# Reading a helical interface on a CopG domain-containing protein

The target is a ribbon-helix-helix CopG domain-containing protein from Alphaproteobacteria.

Target sequence: MVSEKRLSKLQVLITETELATIDDWRFANRADSRSSAVRELIALGLKLAESSPEQADQVLTSLRKLSS

Starting binder: SKPEVKKHAKLIAGRMLLTAISVGGYLLDVDESTDSKRTKRLAKKLTNKVKSKLINGLNYIADNNLSIDELDKLGRDFKKEIDSDVDKFKAQI

Co-folded model of the target and the binder:
Amino acid sequence: MVSEKRLSKLQVLITETELATIDDWRFANRADSRSSAVRELIALGLKLAESSPEQADQVLTSLRKLSS
Amino acid sequence: SKPEVKKHAKLIAGRMLLTAISVGGYLLDVDESTDSKRTKRLAKKLTNKVKSKLINGLNYIADNNLSIDELDKLGRDFKKEIDSDVDKFKAQI
Repeated sequence: MVSEKRLSKLQVLITETELATIDDWRFANRADSRSSAVRELIALGLKLAESSPEQADQVLTSLRKLSS
Repeated sequence: SKPEVKKHAKLIAGRMLLTAISVGGYLLDVDESTDSKRTKRLAKKLTNKVKSKLINGLNYIADNNLSIDELDKLGRDFKKEIDSDVDKFKAQI
């Protein structure tokens, strides 16, 4: 074992639309795999939410309106 | 709204969200990696503009019954405006 290991698994059911969006992002950003694209998006989302918590709340509110 | 239109709205919103996340991340990285006070100011200004455009676009989709064609145009216009703003930013720094 030479590098940091990924020892945790996160299982999430996603829609076809969500997967299509992730795949589009993956290829536009040249991510090696769906897993790496998801990890990159999580990292970016966490960083942006930490830097701008109020705007992150506004985005979440808007997204939840679309789901209802 | 009809199930197929609602599905398309979520697709367009998702694409807008991921575009904004990518650009926001890039701008935050630029702000953190430069000593230029001017570049930091420009990066922060564009970051706020991108976030505002995203929030306004998402609310517009949520608050209106847009057709498939209107959703597609909104998504294209959002990306075009963001890409244009990023190109101008890169030319200024």

Every structure and every verdict below is computed; no affinity has been measured.

## D63A

Asp63 sits on the binder's helix 2, where it forms a salt bridge with the target's Lys65. This swap trims it to alanine.

The new design is predicted to bind more weakly, so Asp63 stays. Ala63 has no steady contact with the target, although the binder's Lys51 now reaches the target's Leu48. The likely reason is the lost charge pairing: alanine offers nothing to a lysine.

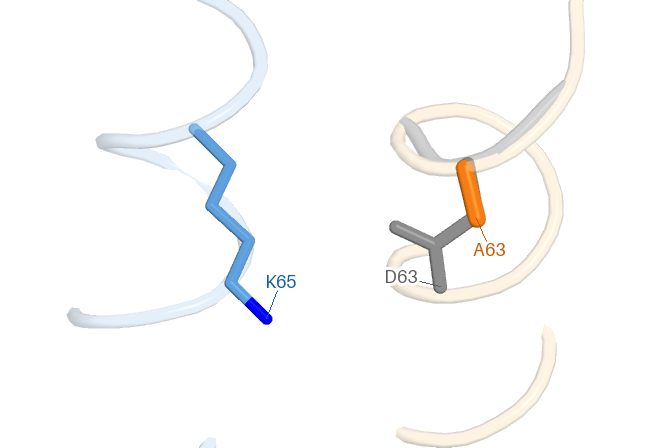
Close-up of D63A beside the target's Lys65, with the old side chain in gray, the new one in orange and the target in blue. The close-ups each come from a single predicted structure, whose polar contacts are dashed; some don't hold up in repeat predictions, and the text doesn't count them.

## K10I

Lys10, on the binder's helix 1, lies at the margin of the interface, with only slight contact to the target's Thr17, Leu66 and Ser67. Here a greasy, branched side chain replaces a charged one.

The swap is predicted to destabilize the complex, and Lys10 is kept. Ile10 does rest against the target's Thr17, so the contacts do not explain the loss. Possibly this polar margin suits a charged side chain better than a greasy one.

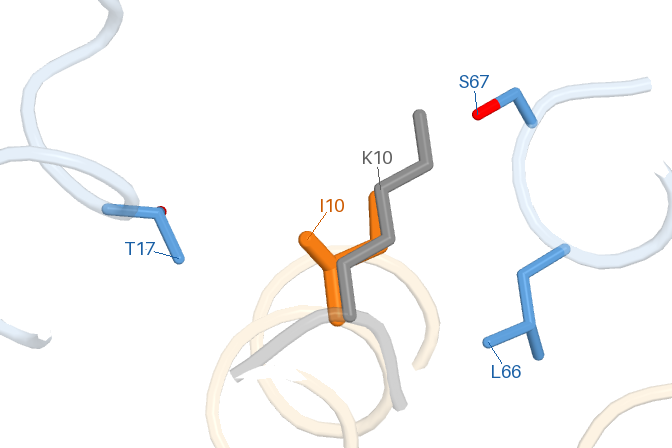
Close-up of K10I with the target's Thr17, Leu66 and Ser67.

## L18R + G25W + L54V

Three swaps arrive together. Leu18, on helix 1 of the binder, packs against the target's Thr21, Trp25 and Leu41. Gly25, further along that helix, only brushes the target's Leu44 and Leu48. Leu54, on helix 2, packs against the target's Val59.

Predicted binding is far weaker, and none of the three is carried forward. The model no longer places the binder reliably, so there are no new contacts to read. Arginine's charge among greasy neighbors is a plausible cause, but the bulky tryptophan and the shortened residue 54 could also contribute, and this design cannot separate them.

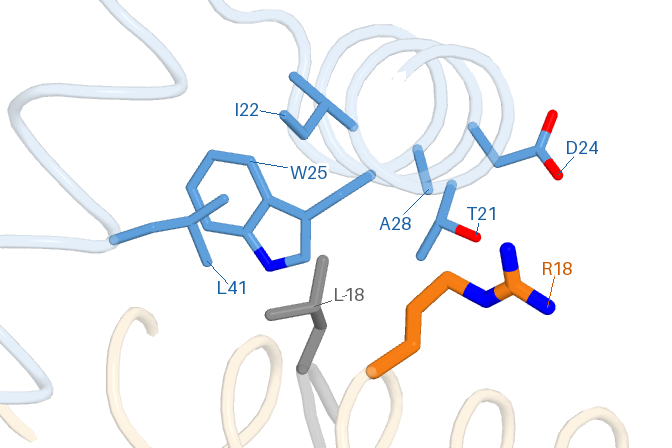
Close-up of L18R with the target's Thr21, Ile22, Asp24, Trp25, Ala28 and Leu41.

## G14P + I21V + N59L

Gly14 lies within the binder's helix 1 and just grazes the target's Thr21. Ile21, on the same helix, packs against the target's Leu44 and Leu48. Asn59, on helix 2, hydrogen-bonds to the target's Ser62.

This design is predicted to destabilize the complex severely, and the working design is unchanged. No dependable docking emerges. Proline tends to disrupt a helix when placed inside one, which makes G14P a natural suspect, but the other two swaps were never tested apart from it.

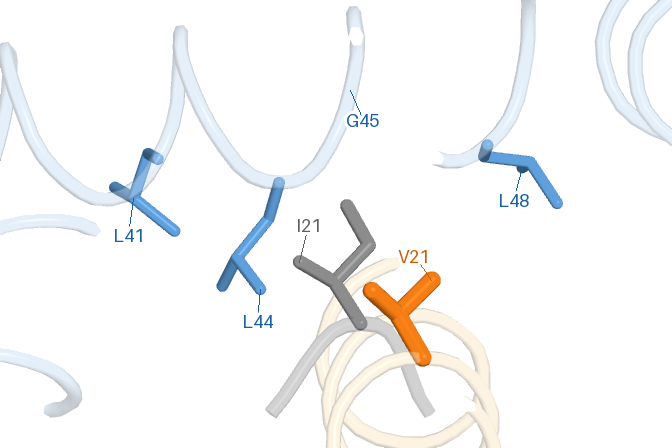
Close-up of I21V with the target's Leu41, Leu44, Gly45 and Leu48.

## L58K

Leu58, on the binder's helix 2, packs against the target's Ser62 and Leu63. This single swap puts a long, positively charged side chain in its place.

The predicted loss is large, and Leu58 is retained. The model gives no trustworthy pose for the lysine version. Because nothing else changed, the result can be laid on this position: a charge probably pays a heavy price for being buried where leucine met a greasy neighbor.

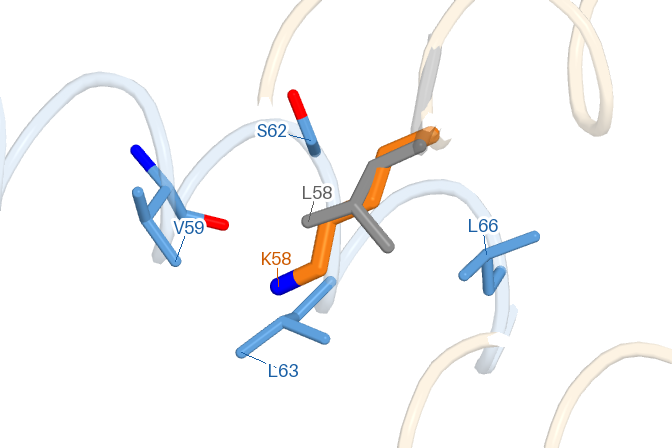
Close-up of L58K, laid onto the working design's pose, with the target's Val59, Ser62, Leu63 and Leu66.

## K7Q + S22Y + A62N

Lys7, on the binder's helix 1, forms a salt bridge with the target's Glu16. Ser22, on the same helix, hydrogen-bonds to the target's Trp25. Ala62, on helix 2, packs against the target's Lys65 and Leu66.

The combination is predicted to bind far more weakly, and all three original residues remain. Gln7 turns to a hydrogen bond with the target's Thr17, Tyr22 packs against the target's Trp25 and Asn29, and Asn62 hydrogen-bonds to the target's backbone at Ser62 and Leu66. Meanwhile the binder's Leu17, Ile21 and Ile61 lose greasy contacts. The new polar contacts may not repay those losses, though no single swap can be blamed.

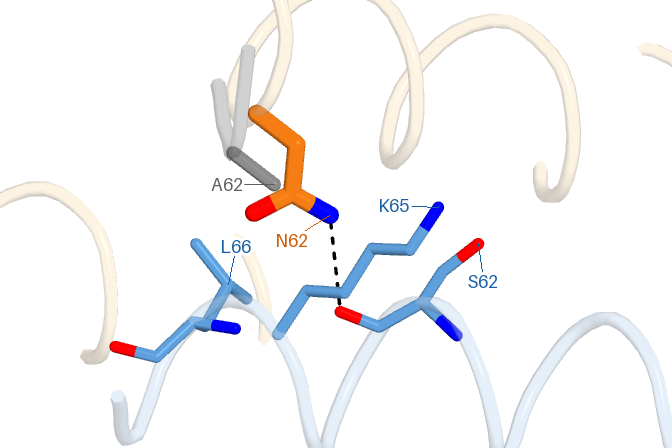
Close-up of A62N with the target's Ser62, Lys65 and Leu66.

## K6I + L58Q + D63Q

Lys6, near the start of the binder's helix 1, hydrogen-bonds to the target's backbone at Ser68. Leu58 and Asp63, both on helix 2, make the packing and the salt bridge described earlier.

Predicted binding drops sharply, and the working design stands. Again the binder has no reliable placement. Glutamine is uncharged but still polar, so L58Q may fail for much the same reason as L58K; the loss of charge at residues 6 and 63 could add to the damage.

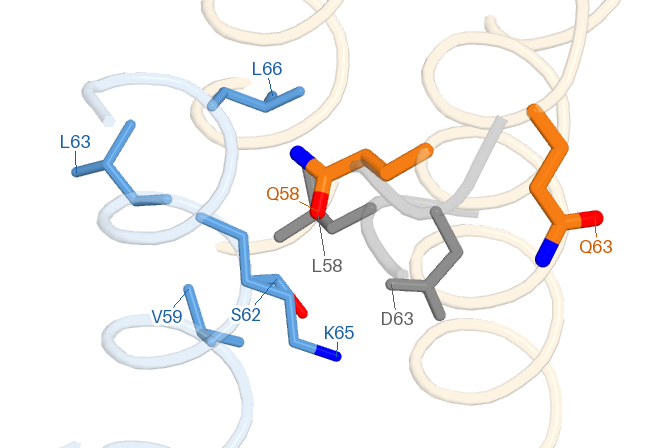
Close-up of L58Q and D63Q with the target's Val59, Ser62, Leu63, Lys65 and Leu66.

## G14Y + S22T + R76K

Gly14 still only grazes the target's Thr21, and Ser22 still hydrogen-bonds to the target's Trp25. Arg76, on the binder's helix 3, has no steady contact with the target.

This design is predicted to stabilize the complex, and all three swaps join the working design. Tyr14 now packs against the target's Thr17, Glu18 and Thr21; Thr22 preserves the hydrogen bond to Trp25; Lys76 remains out of contact. The tyrosine's new surface is the most visible gain, but the trio was tested only as a set.

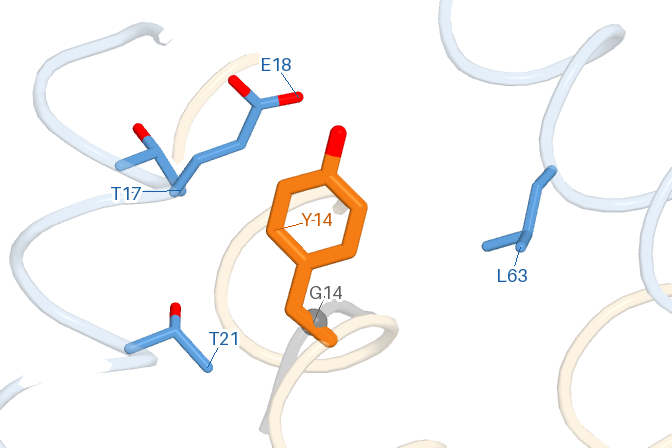
Close-up of G14Y with the target's Thr17, Glu18, Thr21 and Leu63.

## A62V

Ala62, on the binder's helix 2, packs against the target's Lys65 and Leu66. Valine is a modest enlargement that stays greasy.

Predicted binding is essentially unchanged, and alanine stays. Val62 adds contact with the target's Ser62, while the binder's Ile55 loses its packing on Val59 and its Asp63 loses the salt bridge to Lys65. The gain and the losses may roughly cancel.

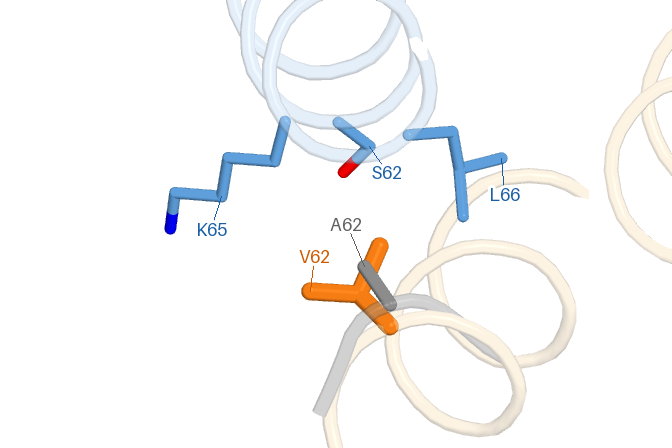
Close-up of A62V with the target's Ser62, Lys65 and Leu66.

## L17M

In the working design, Leu17 on the binder's helix 1 makes light contact with the target's Val59 and Leu63. Methionine is also greasy, but longer and more flexible.

The swap is predicted to bind more weakly and is dropped. Met17 actually packs more firmly on the target's Leu63, so contacts alone do not account for the result. One possibility is the cost of holding a floppier side chain still.

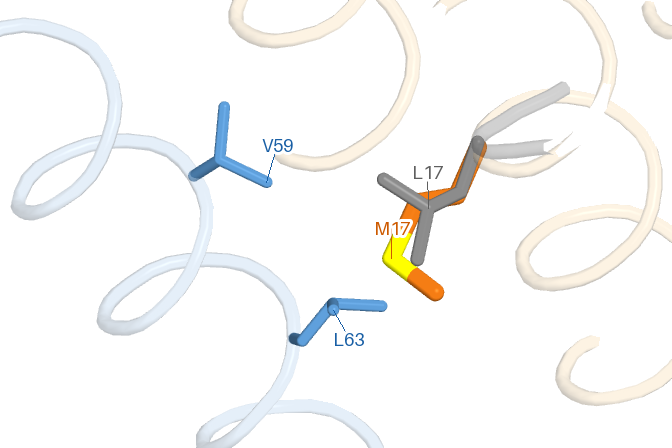
Close-up of L17M with the target's Val59 and Leu63.

## E32D

Glu32, toward the end of the binder's helix 1, forms a salt bridge with the target's Lys47. Aspartate keeps the negative charge on a shorter side chain.

The complex is predicted to be about as stable as before, and glutamate is retained. Asp32 makes only marginal contact with Lys47, probably because it is shorter. This salt bridge seems to contribute little on its own.

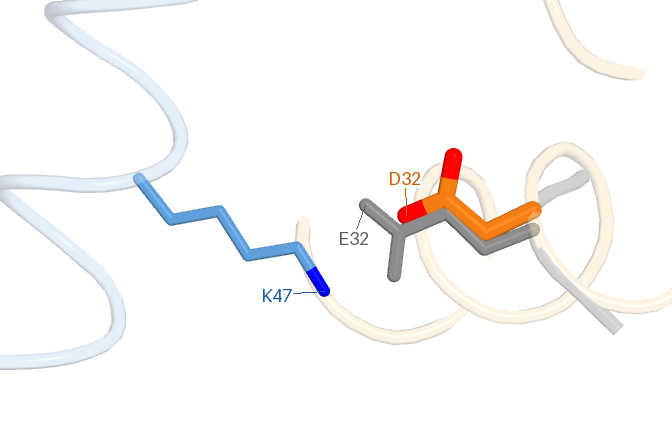
Close-up of E32D with the target's Lys47.

## D63E

The working design has Asp63 paired with the target's Lys65. This swap lengthens the acid and leaves its charge intact.

Predicted binding barely moves, and Asp63 stays in place. Glu63 makes the same salt bridge to Lys65. Taken with D63A, this suggests that the negative charge matters more here than the exact length of the side chain carrying it.

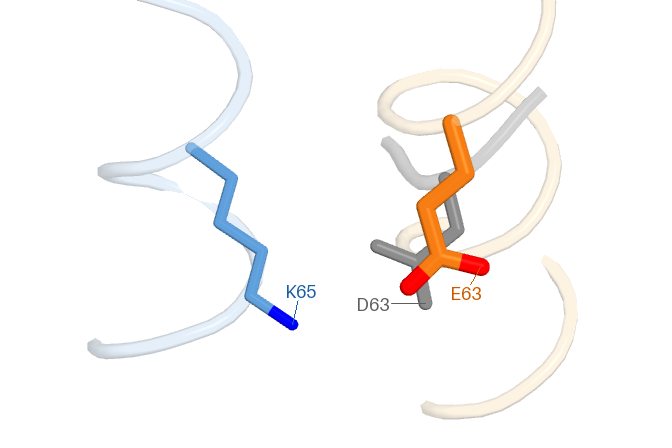
Close-up of D63E with the target's Lys65.

## A13V + D29Q + I55M

Ala13, on the binder's helix 1, has slight contact with the target's Leu66. Asp29, on the same helix, forms a salt bridge with the target's Lys47. Ile55, on helix 2, packs against the target's Gln55, Gln58 and Val59.

The trio is predicted to weaken binding greatly, and none of it is adopted. The model finds no convincing pose. Glutamine cannot replace aspartate's charge opposite a lysine, which may contribute, but the shares of the three swaps remain unknown.

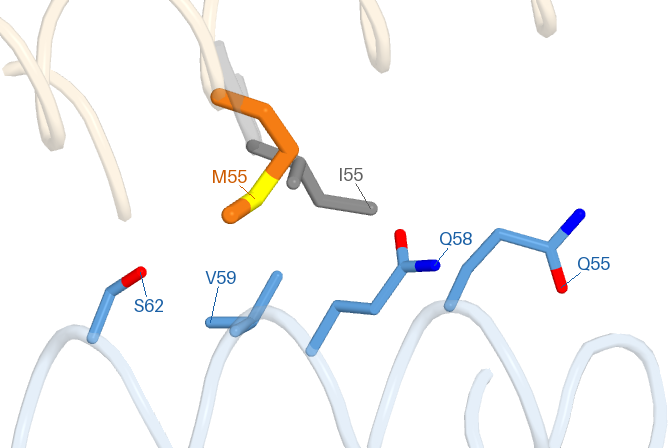
Close-up of I55M with the target's Gln55, Gln58, Val59 and Ser62.

## R15K

Arg15, on the binder's helix 1, forms a salt bridge with the target's Asp24. Lysine keeps the positive charge in a different shape.

No real change in binding is predicted, and arginine remains. Lys15 has only loose contact with the target's Thr21 and Asp24. The complex apparently tolerates a weaker pairing here, provided the charge is still positive.

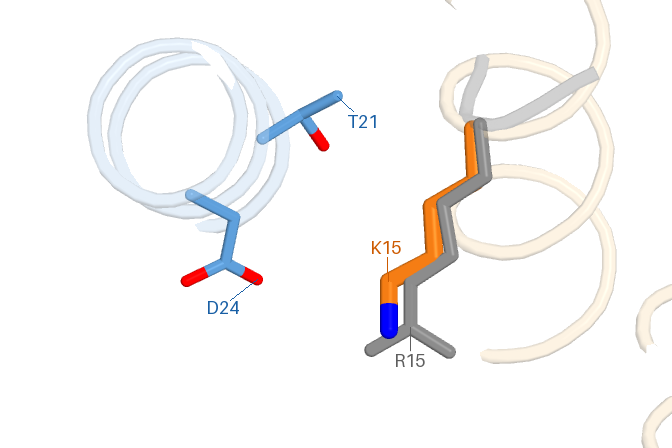
Close-up of R15K with the target's Thr21 and Asp24.

## G24L

Gly24, on the binder's helix 1, lightly touches the target's Leu48. Leucine adds a greasy side chain where there was none.

The swap is predicted to bind more tightly, and Leu24 enters the working design. Yet its contact with Leu48 is still slight, and several neighboring contacts fade, including the salt bridge from the binder's Glu32 to Lys47. The interface does not explain the gain; leucine's stronger preference for a helix, compared with glycine's, might.

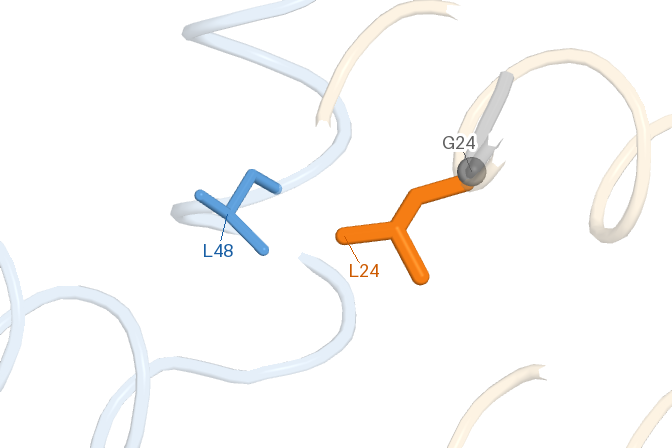
Close-up of G24L with the target's Leu48.

## T22Y

Thr22, on the binder's helix 1, hydrogen-bonds to the target's Trp25. Tyrosine retains a hydroxyl but adds a large ring.

Predicted binding is much weaker, and threonine is kept. Tyr22 packs against the target's Asn29 and loses the hydrogen bond to Trp25, while the binder's Leu18 loses its packing on Leu41. Other contacts appear, including one from Leu24 to Leu48, but do not compensate. The ring is probably too large for this spot.

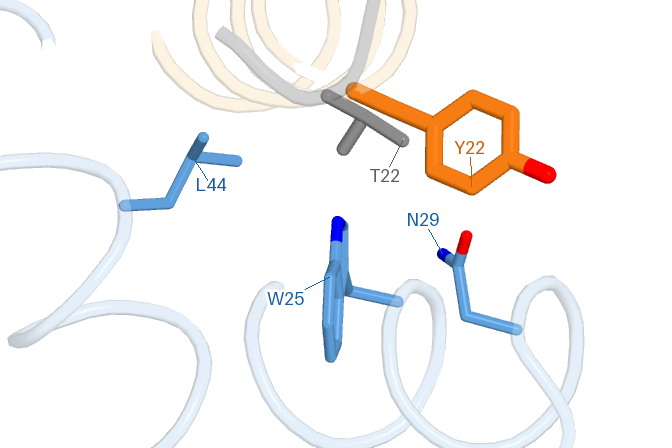
Close-up of T22Y with the target's Trp25, Asn29 and Leu44.

## K51Y

Lys51, on the binder's helix 2, hydrogen-bonds to the target's Ser52 and packs against Ser52 and Gln55. Tyrosine exchanges the charge for an aromatic ring.

The complex is predicted to be more stable, and Tyr51 is carried forward. It packs against the target's Ser52, Gln55 and Val59, giving up the hydrogen bond. The binder's Leu17, Ile21 and Leu24 also regain greasy contacts. A broad ring probably covers this mixed surface better than a lysine.

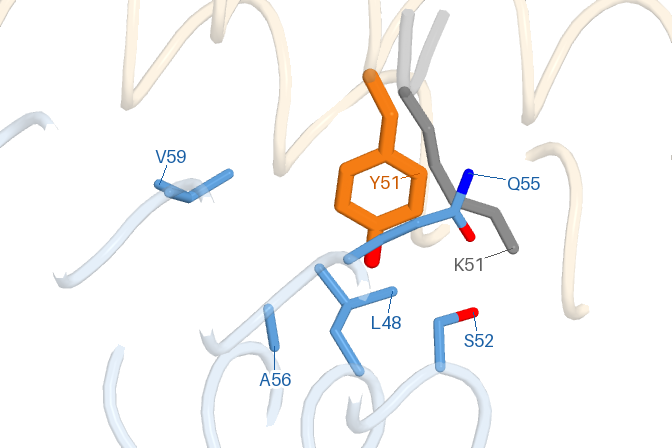
Close-up of K51Y with the target's Leu48, Ser52, Gln55, Ala56 and Val59.

## The best design

The K51Y design is the best overall. It combines G14Y, S22T, G24L, K51Y and R76K, and is predicted to bind far more tightly than the starting binder.

Final binder: SKPEVKKHAKLIAYRMLLTAITVLGYLLDVDESTDSKRTKRLAKKLTNKVYSKLINGLNYIADNNLSIDELDKLGKDFKKEIDSDVDKFKAQI

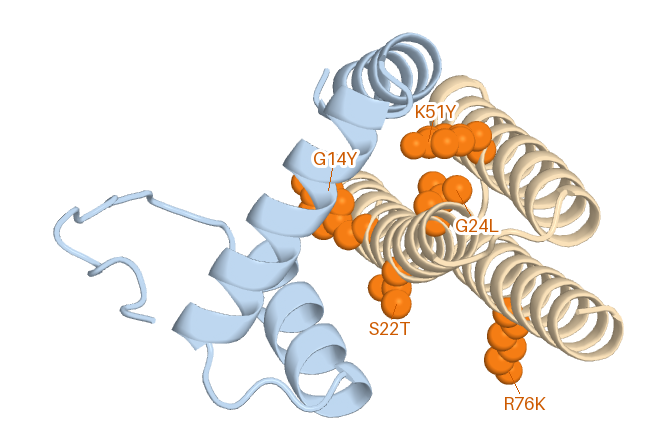
The whole final complex, with the target in pale blue, the binder in pale orange and the side chains that differ from the start as orange spheres.

## What this target wants from a binder

The predictions favor two binder helices that present a greasy seam bordered by matched charges. Leu58 is the clearest anchor: it needs to stay greasy, since lysine alone is predicted to be very costly and glutamine appears in a failed trio. Leu18, Ile21, Leu54 and Ile55 also pack on the target, but were changed only in groups, so their individual weight is uncertain. At residue 17, leucine is favored over methionine.

Tyrosine suits position 51, and probably position 14, though there it came with two other swaps. Leucine is favored at 24. Position 22 calls for a small side chain with a hydroxyl, serine or threonine; tyrosine fares badly there, including when tested alone. Position 62 accepts alanine or valine.

For charge, an acid at 63 should face the target's Lys65, with aspartate and glutamate about equal. Position 15 accepts arginine or lysine, and 32 accepts either acid. Lys10 is better left alone than made greasy.

The predictions advise against placing charge in the greasy seam or a large ring at 22. Proline within helix 1 is also a poor bet, although its effect was never isolated.